# Minibinder substitutions against a Geobacteraceae fibronectin type-III protein

The target is a fibronectin type-III domain-containing protein from Geobacteraceae.

Target sequence: MKPQASVIAFEFGHTPHETVQIARTVKVMLLSHDHPNLTGPWPSWLTSPEVLGDDADKLDAVSERAVNHDTTLVQQRDELHMAVKKRLVRIAQFVELAVDGDRNALTRAGFKVRPLHVKKTYTGPPPAPELSVTHGKVSGTFAAKITRYMGAKSYRVQITDQDPSMNPTWIDVDDFPLASKILIPGREPGKLYWIRASILSSAGRGPWCLPVCIRSL

Starting binder: SSDEEVELNAENFKKFLLDNFGDFVKEKMKELGFGDIEEDEDAKEDFEELIEKLLDDFEDEDGDNPEFTLSQMDDLAILFLVSMEDIKEELQSQ

Folding the sequences together gives this model.
Amino acid sequence: MKPQASVIAFEFGHTPHETVQIARTVKVMLLSHDHPNLTGPWPSWLTSPEVLGDDADKLDAVSERAVNHDTTLVQQRDELHMAVKKRLVRIAQFVELAVDGDRNALTRAGFKVRPLHVKKTYTGPPPAPELSVTHGKVSGTFAAKITRYMGAKSYRVQITDQDPSMNPTWIDVDDFPLASKILIPGREPGKLYWIRASILSSAGRGPWCLPVCIRSL
Amino acid sequence: SSDEEVELNAENFKKFLLDNFGDFVKEKMKELGFGDIEEDEDAKEDFEELIEKLLDDFEDEDGDNPEFTLSQMDDLAILFLVSMEDIKEELQSQ
């Protein structure tokens, strides 16, 4: 069976009270969770369960005060409601990764899980992409564009200063998440380069396109 | 109301985002440096690609798209906003 996409049902409540209840439940269940990857210290970049609970309490308090349609309090409630949902999304993403998608562990953290579905299967690796390269705004920078491919996870870009007909050494620039946001910096002005790309999908990596030749400025 | 289901595909979700979160989406894309989706064709292509990347995680093997309630679509929109931040951070680290 193919690897499953996101397992969490991202259902974090329609009303502020529903979201508060969910956030408080998630706090309690995470603080008592026994999965080995969840019992250690939390990443410093992530909202802790305690902070999530504090934010839920703030949302609850503002929501009670907003019942008389005070426009300032309603705006504050809506902003905090969105903020709490964003924290729930971030925590859910971390937990799903930490438990390797274990549905039972996710439920014991207070998250709803999606019904079992098999992720869409692509029938074969993607084709060689169409690549164009222009000069970037800064000396020594190239800007690349690739024709977007449905199902692309990333676009790998390589560069060489060696003639492609002479069995060159290709240097990885990076794997890029978007087809049109590709910058290749740090190239020697006046020097000739060749650039190629390939597409990665769930069905594998496709072939390299024909190299594009461009002289750095 | 929130228990009605909508077929989840790129066109329906794009319309939902623009109809219900349009100001947030436009401002977030400008803030993150993708550009103005109404004026910049590259920004519009990025917006559509970002939607496709998100929805790739939810599409069924049998070609049937899942159905989401409007409440689920709201939360998926929040996930979309978060995913834009993550992709921009990845781009800035390159």

Every structure and binding effect here, however plausible, is computed and has not been measured.

## 1. F24W

Phe24, in the binder's first helix, rests against target Met82. With tryptophan there, computed binding goes up, and the mutant becomes the running best. Trp24 keeps the same partner, so its larger ring may simply cover the methionine better. An unfavorable approach between binder Lys28 and target Lys86 also disappears.

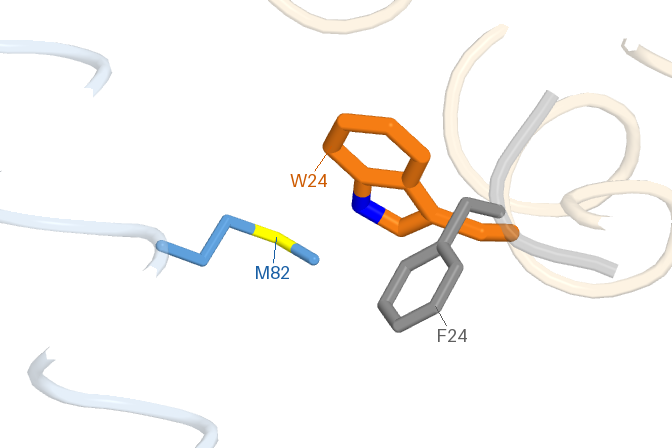
F24W beside target Met82, with the old side chain gray, the new one orange and the target blue. In every panel, a dashed line is a polar contact in that particular model; some don't hold up in repeat predictions, and the text doesn't count them.

## 2. D57V/I78D/D86E

Asp57, in helix 2, pairs with target Lys119 and shares a backbone hydrogen bond with target Ser6. In helix 3, Ile78 lies against target Met82, Lys85 and Lys86, while Asp86 pairs with target Arg90.

Computed binding goes down sharply, and the mutant is dropped. No reliable pose emerges. Losing a salt bridge and putting a charge at a hydrophobic contact are both plausible causes.

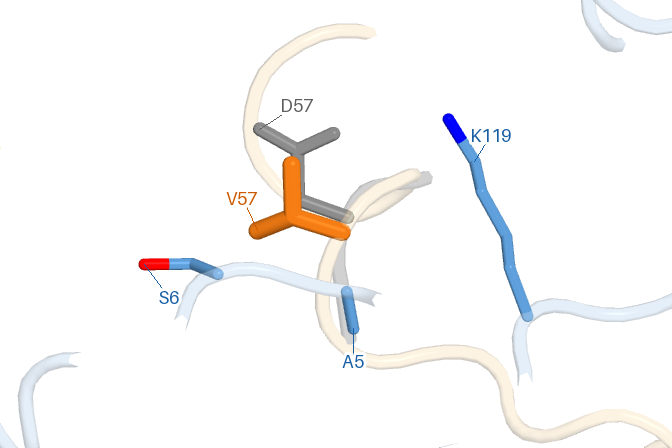
D57V overlaid on the earlier pose, near target Ala5, Ser6 and Lys119.

## 3. E48R/E49A/F58Y/L81A

In helix 2, Glu48 forms a salt bridge with target Arg148, Glu49 contacts target Arg148, Tyr155, Leu178 and Ala179, and Phe58 leans on target Arg114. Leu81, in helix 3, grazes target Lys86.

The mutant scores far below the running best in the prediction, and its placement is uncertain. Arg48 could repel the target arginine and Ala49 offers little surface, but neither is tested alone.

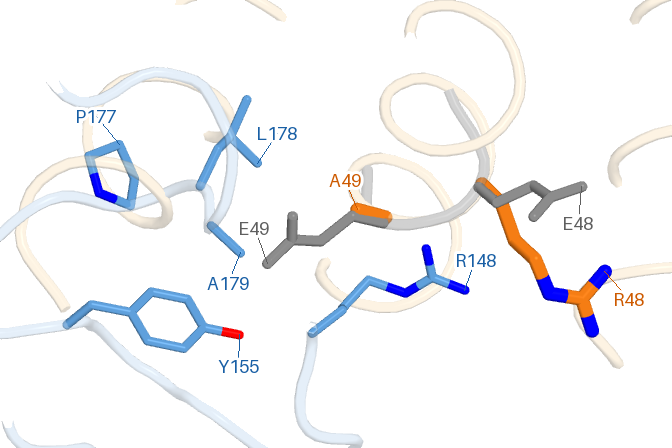
E48R and E49A overlaid on the earlier pose, near target Arg148, Tyr155, Leu178 and Ala179.

## 4. E59T/D60S/L79Y/E90H

The binder's loop residues Glu59 and Asp60 meet target Lys120 and His117, respectively, the first through a salt bridge and a backbone hydrogen bond. In helix 3, Leu79 touches target Phe10, and Glu90 touches target Pro177.

This combination comes out behind in the prediction. The binder shifts: Tyr79 adds target Val89 and Gln93 to its neighbors, and His90 moves to target Pro3. Thr59 and Ser60 hold no lasting contact, and the bridge from binder Asp42 to target Lys145 breaks. These losses probably outweigh the extra packing.

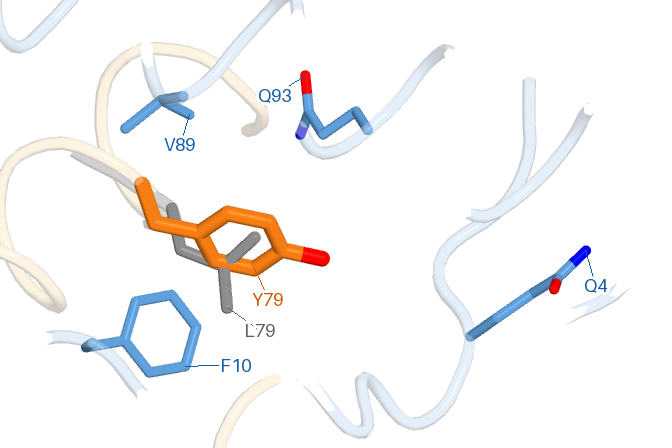
L79Y near target Phe10, Val89 and Gln93, with the old binder overlaid on the new pose.

## 5. S2V

Ser2, at the binder's N-terminus, has no persistent target partner. Computed binding goes down steeply with valine. Val2 settles against target His14, while binder Asp42 and Asp57 lose their bridges to target Lys145 and Lys119. The new hydrophobic contact may favor a poorer placement, though the contacts hardly explain so large an effect.

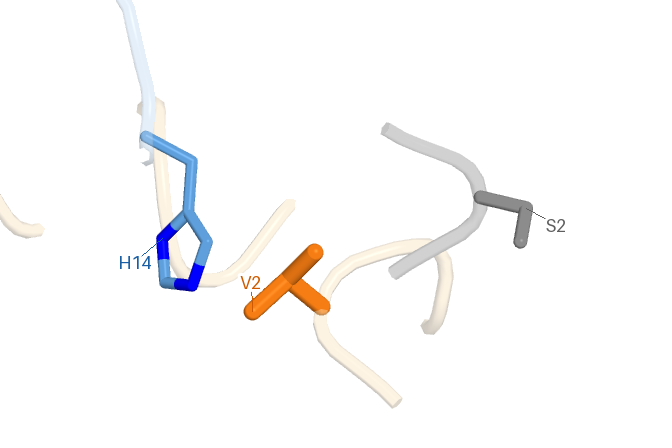
S2V beside target His14, with the old binder overlaid on the new pose.

## 6. E61D/L79E

Binder loop residue Glu61 pairs with target Lys2 and shares a backbone hydrogen bond with target Val118. Leu79 sits on target Phe10.

The pair falls far behind in the prediction, so F24W remains the running best. Asp61 loses steady contact, and Glu79 trades the aromatic ring for a salt bridge with target Arg114. An acid may be a poor fit for the largely nonpolar surface leucine occupied, though the shorter loop residue could also contribute.

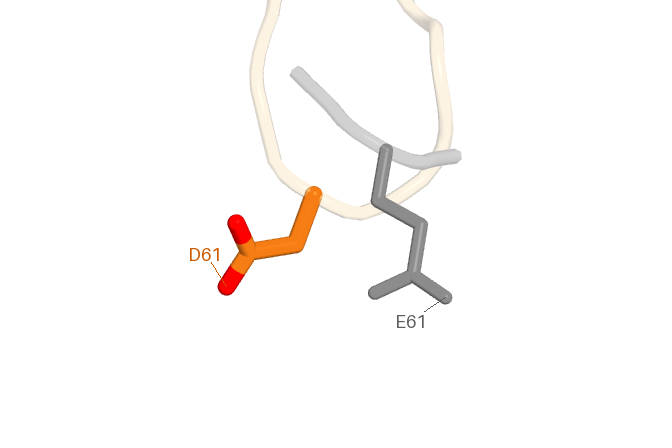
E61D with the old binder overlaid on the new pose, and no target residue near enough to draw.

## 7. F34L/D57E

Phe34, in the loop after the binder's first helix, touches target Leu178. Asp57 engages target Ser6 and Lys119.

In predicted binding, the mutant scores below the running best. Leu34 reaches target Leu178 and Lys181, and Glu57 bridges target Lys119 and Lys153 but gives up the backbone hydrogen bond. Binder Ile87 and Leu91 lose contact with target Leu178 and Lys181, respectively, suggesting that the extra salt bridge does not repay the lost packing.

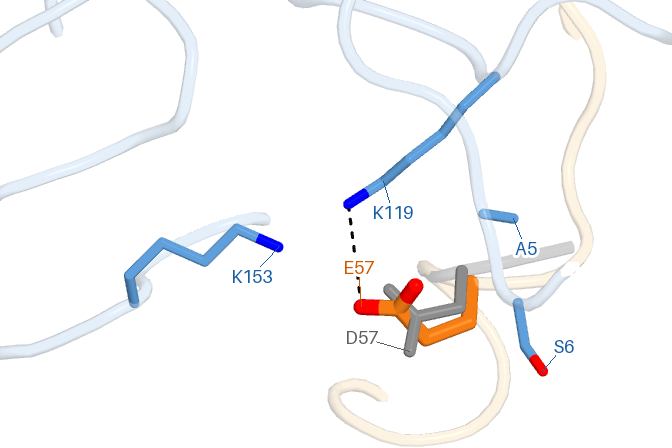
D57E among target Ala5, Ser6, Lys119 and Lys153.

## 8. W24Y/F34Q/E61D/L79Q

Binder Trp24 covers target Met82, and Phe34 meets target Leu178. Glu61 holds target Lys2 and Val118, while Leu79 contacts target Phe10.

Computed binding goes up, and all four substitutions are carried forward. Tyr24 hydrogen-bonds to target Lys86. Gln34 keeps target Leu178, adds Lys181 and hydrogen-bonds to Ser180. Gln79 lies against target Phe10 and Val89, whereas Asp61 only brushes the target's 118–121 loop.

Side chains that can both pack and hydrogen-bond seem to suit these mixed surfaces. E61D is evidently tolerable here, which points suspicion toward Glu79 in mutant 6.

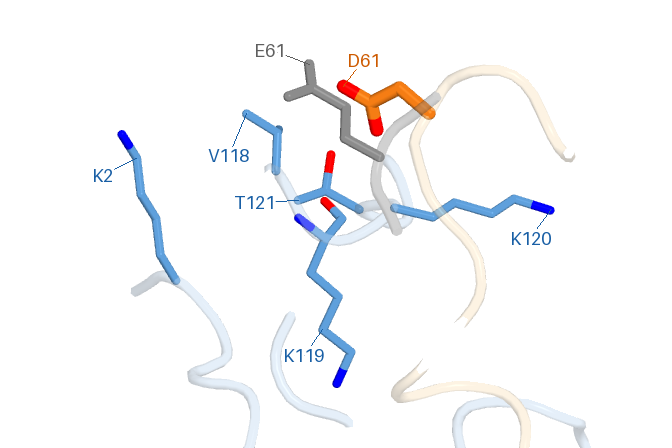
E61D near target Lys2, Val118, Lys119, Lys120 and Thr121.

## 9. F21Y/D75A

Phe21, in helix 1, now touches target Met82. Asp75, in helix 3, lies against target Phe10 and Glu11, hydrogen-bonds to the backbone of target Phe12 and pairs with target Lys85.

The mutant comes out ahead in the prediction and is the new running best. Tyr21 keeps the methionine contact and hydrogen-bonds to target Lys85, while Ala75 nestles against target Phe12. The tyrosine may replace aspartate as the lysine's partner, and alanine may spare the cost of burying a charge beside aromatic rings.

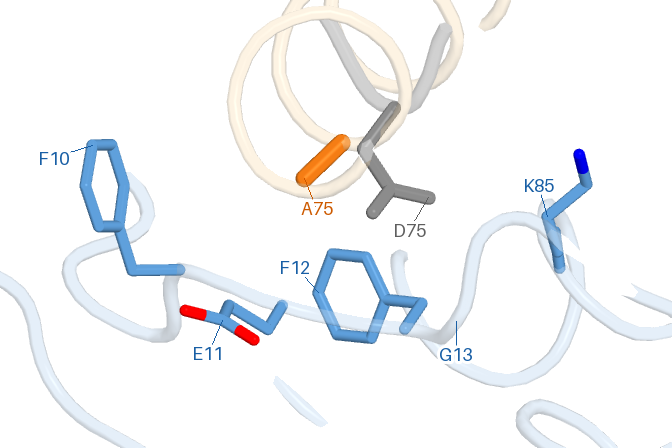
D75A beside target Phe10, Glu11, Phe12 and Lys85.

## 10. Y24K/F68E/Q72K/A75D

Binder Tyr24 contacts target Met82 and Lys86, and Phe68, on a strand, touches target Phe10. In helix 3, Gln72 also touches that ring and hydrogen-bonds to target Glu11, while Ala75 meets target Phe12.

Computed binding goes down by a wide margin. Lys24 loses the hydrogen bond, Glu68 disengages, and Lys72 scarcely reaches target Glu11. Asp75 recovers its earlier contacts, including the salt bridge. Added charge around target Phe10 and beside the target's lysines is a likely liability.

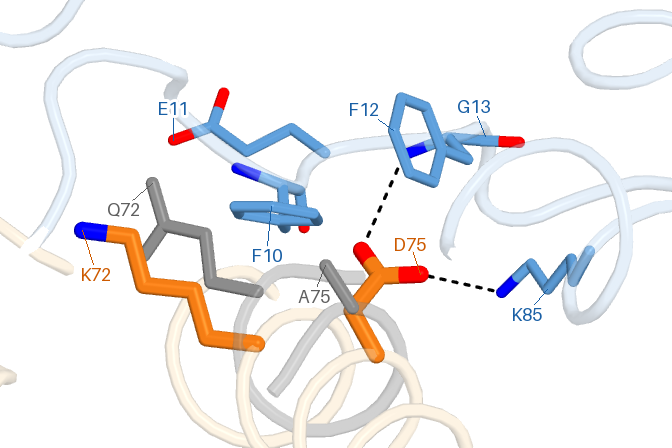
A75D and Q72K near target Phe10, Glu11, Phe12 and Lys85.

## 11. F68A/I78L/V82L

Binder Phe68 rests on target Phe10. In helix 3, Ile78 and Val82 both contact target Lys86 and Val89, with the former also reaching target Lys85 and the latter target Arg90.

This mutant scores far below the running best, with no dependable bound structure predicted. Alanine removes a ring, and the leucines reshape two closely fitted side chains. Either could matter, so staying hydrophobic is apparently not enough.

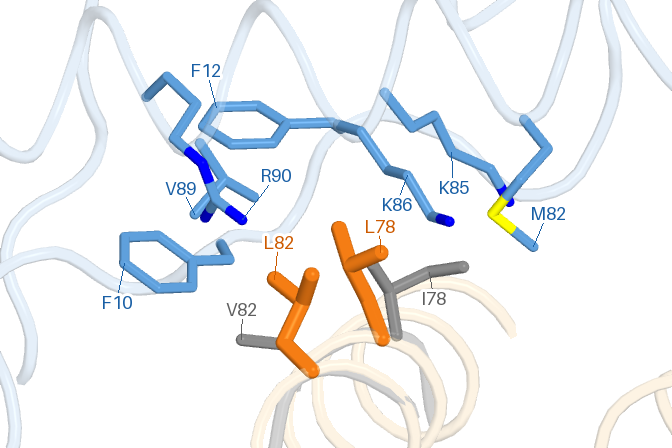
I78L and V82L facing target Met82, Lys85, Lys86, Val89 and Arg90.

## 12. E49M

Binder Glu49 forms a salt bridge with target Arg148 and a hydrogen bond with target Tyr155. Computed binding stays about level with methionine, and mutant 9 remains the running best. Met49 lies against target Arg148 and Met150. Packing seems to compensate for the lost polar bonds, implying that this position does not require an acid.

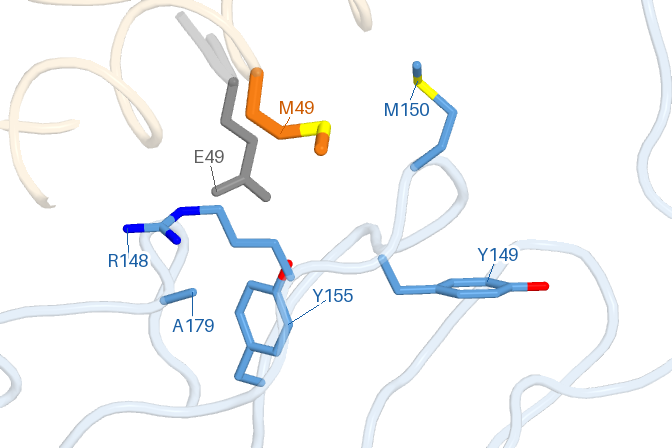
E49M among target Arg148, Met150 and Tyr155.

## 13. E49H/F68I/Q79R

Binder Glu49 engages target Arg148 and Tyr155, Phe68 touches target Phe10, and Gln79 touches target Val89.

The mutant scores above the running best in the prediction and takes its place. His49 packs against target Arg148 and Met150, and Ile68 preserves the contact with target Phe10. Arg79 stretches along target Ile8 and Val89, hydrogen-bonds to the backbone of target Ala9 and pairs with target Glu96.

Arginine's long stem and charged tip suit a nonpolar patch with an acid at its edge, which could also explain the result with Glu79. Its individual contribution is not isolated.

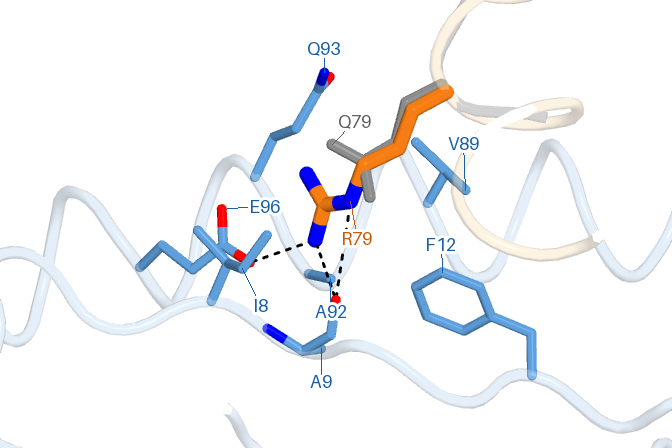
Q79R among target Ile8, Ala9, Val89 and Glu96.

## 14. D42N/D61Q/A75T/I78D

Asp42, in helix 2, pairs with target Lys145 and contacts target Arg148 and Ser180. Binder Asp61 skims target Val118, Ala75 fits against target Phe10 and Phe12, and Ile78 meets target Lys85, Lys86 and Val89.

Computed binding goes down heavily, and no trustworthy pose results. Asparagine cannot make the salt bridge, and threonine may crowd the rings. I78D is shared with mutant 2, making it a suspect in both.

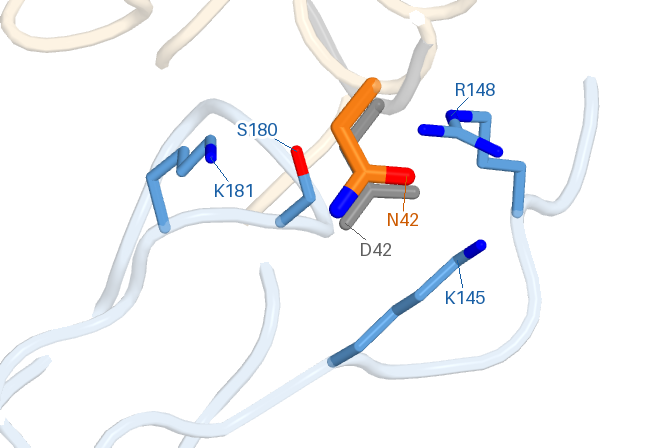
D42N overlaid on the earlier pose, near target Lys145, Arg148, Ser180 and Lys181.

## 15. E52D/I78F/V82I/D86E

Glu52, in helix 2, lightly touches target Met150. Binder Ile78 and Val82 sit against the target helix around Lys86 and Val89, and Asp86 pairs with target Arg90.

The mutant comes out far behind in the prediction. Asp52 contacts target Met150 and Phe78 adds target Met82, but Ile82 leaves the helix for target Phe10, and Glu86 loses the salt bridge. The bulkier side chains probably disturb the fit between the helices.

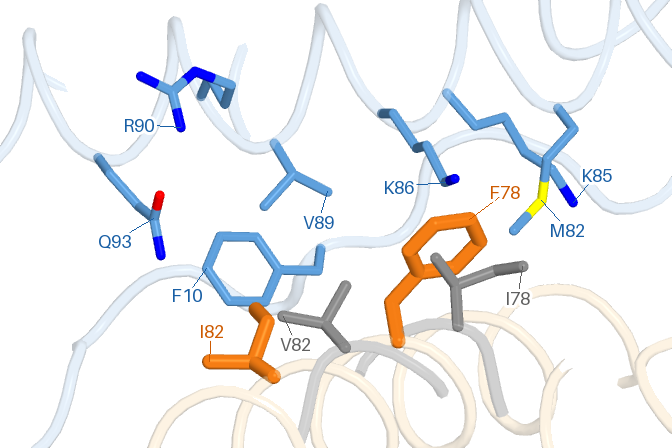
I78F and V82I near target Phe10, Met82, Lys86, Val89 and Arg90.

## What the predictions favor

Mutant 13 is the overall best. It carries F21Y/F24Y/F34Q/E49H/E61D/F68I/D75A/L79R and scores far above the starting binder in predicted binding, with a confidently modelled interface.

Final binder: SSDEEVELNAENFKKFLLDNYGDYVKEKMKELGQGDIEEDEDAKEDFEHLIEKLLDDFEDDDGDNPEITLSQMDALAIRFLVSMEDIKEELQSQ

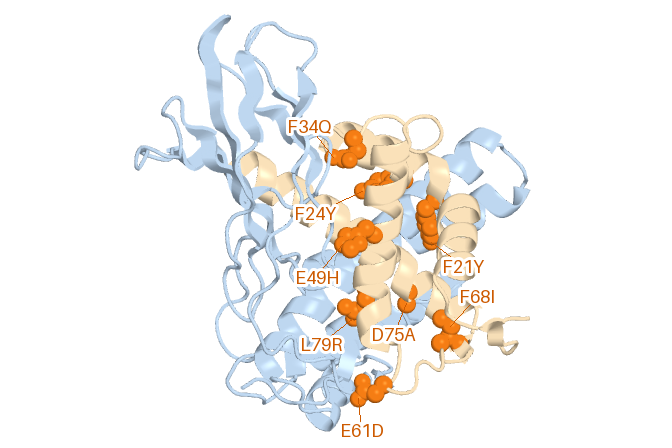
The final complex, with the target pale blue, the binder pale orange and the substituted side chains as orange spheres.

Against the target helix spanning Met82 to Arg90, the predictions favor binder Ile78 and Val82, with Glu85 and Asp86 meeting the basic residues. Every mutant that alters position 78 falls far behind, though always alongside other substitutions. Binder tyrosines at 21 and 24 cover target Met82 while hydrogen-bonding to target Lys85 and Lys86.

Around target Phe10 and Phe12, the preference appears to be for a sizeable hydrophobic side chain at binder position 68, glutamine at 72 and a small nonpolar one at 75. Arginine at 79 links this patch to target Glu96.

On the other side of the interface, binder acids at 40, 42, 45 and 46 complement target Lys145, Arg148 and Lys181. Binder Gln34 both packs and hydrogen-bonds along target residues 178–181, and position 49 accepts neutral side chains that reach target Met150.

The predictions argue against acids at binder positions 68, 78 and 79, extra bulk at 78 and 82, and valine at 2. Only the last is tested alone, so the other cautions are inferences from combined substitutions.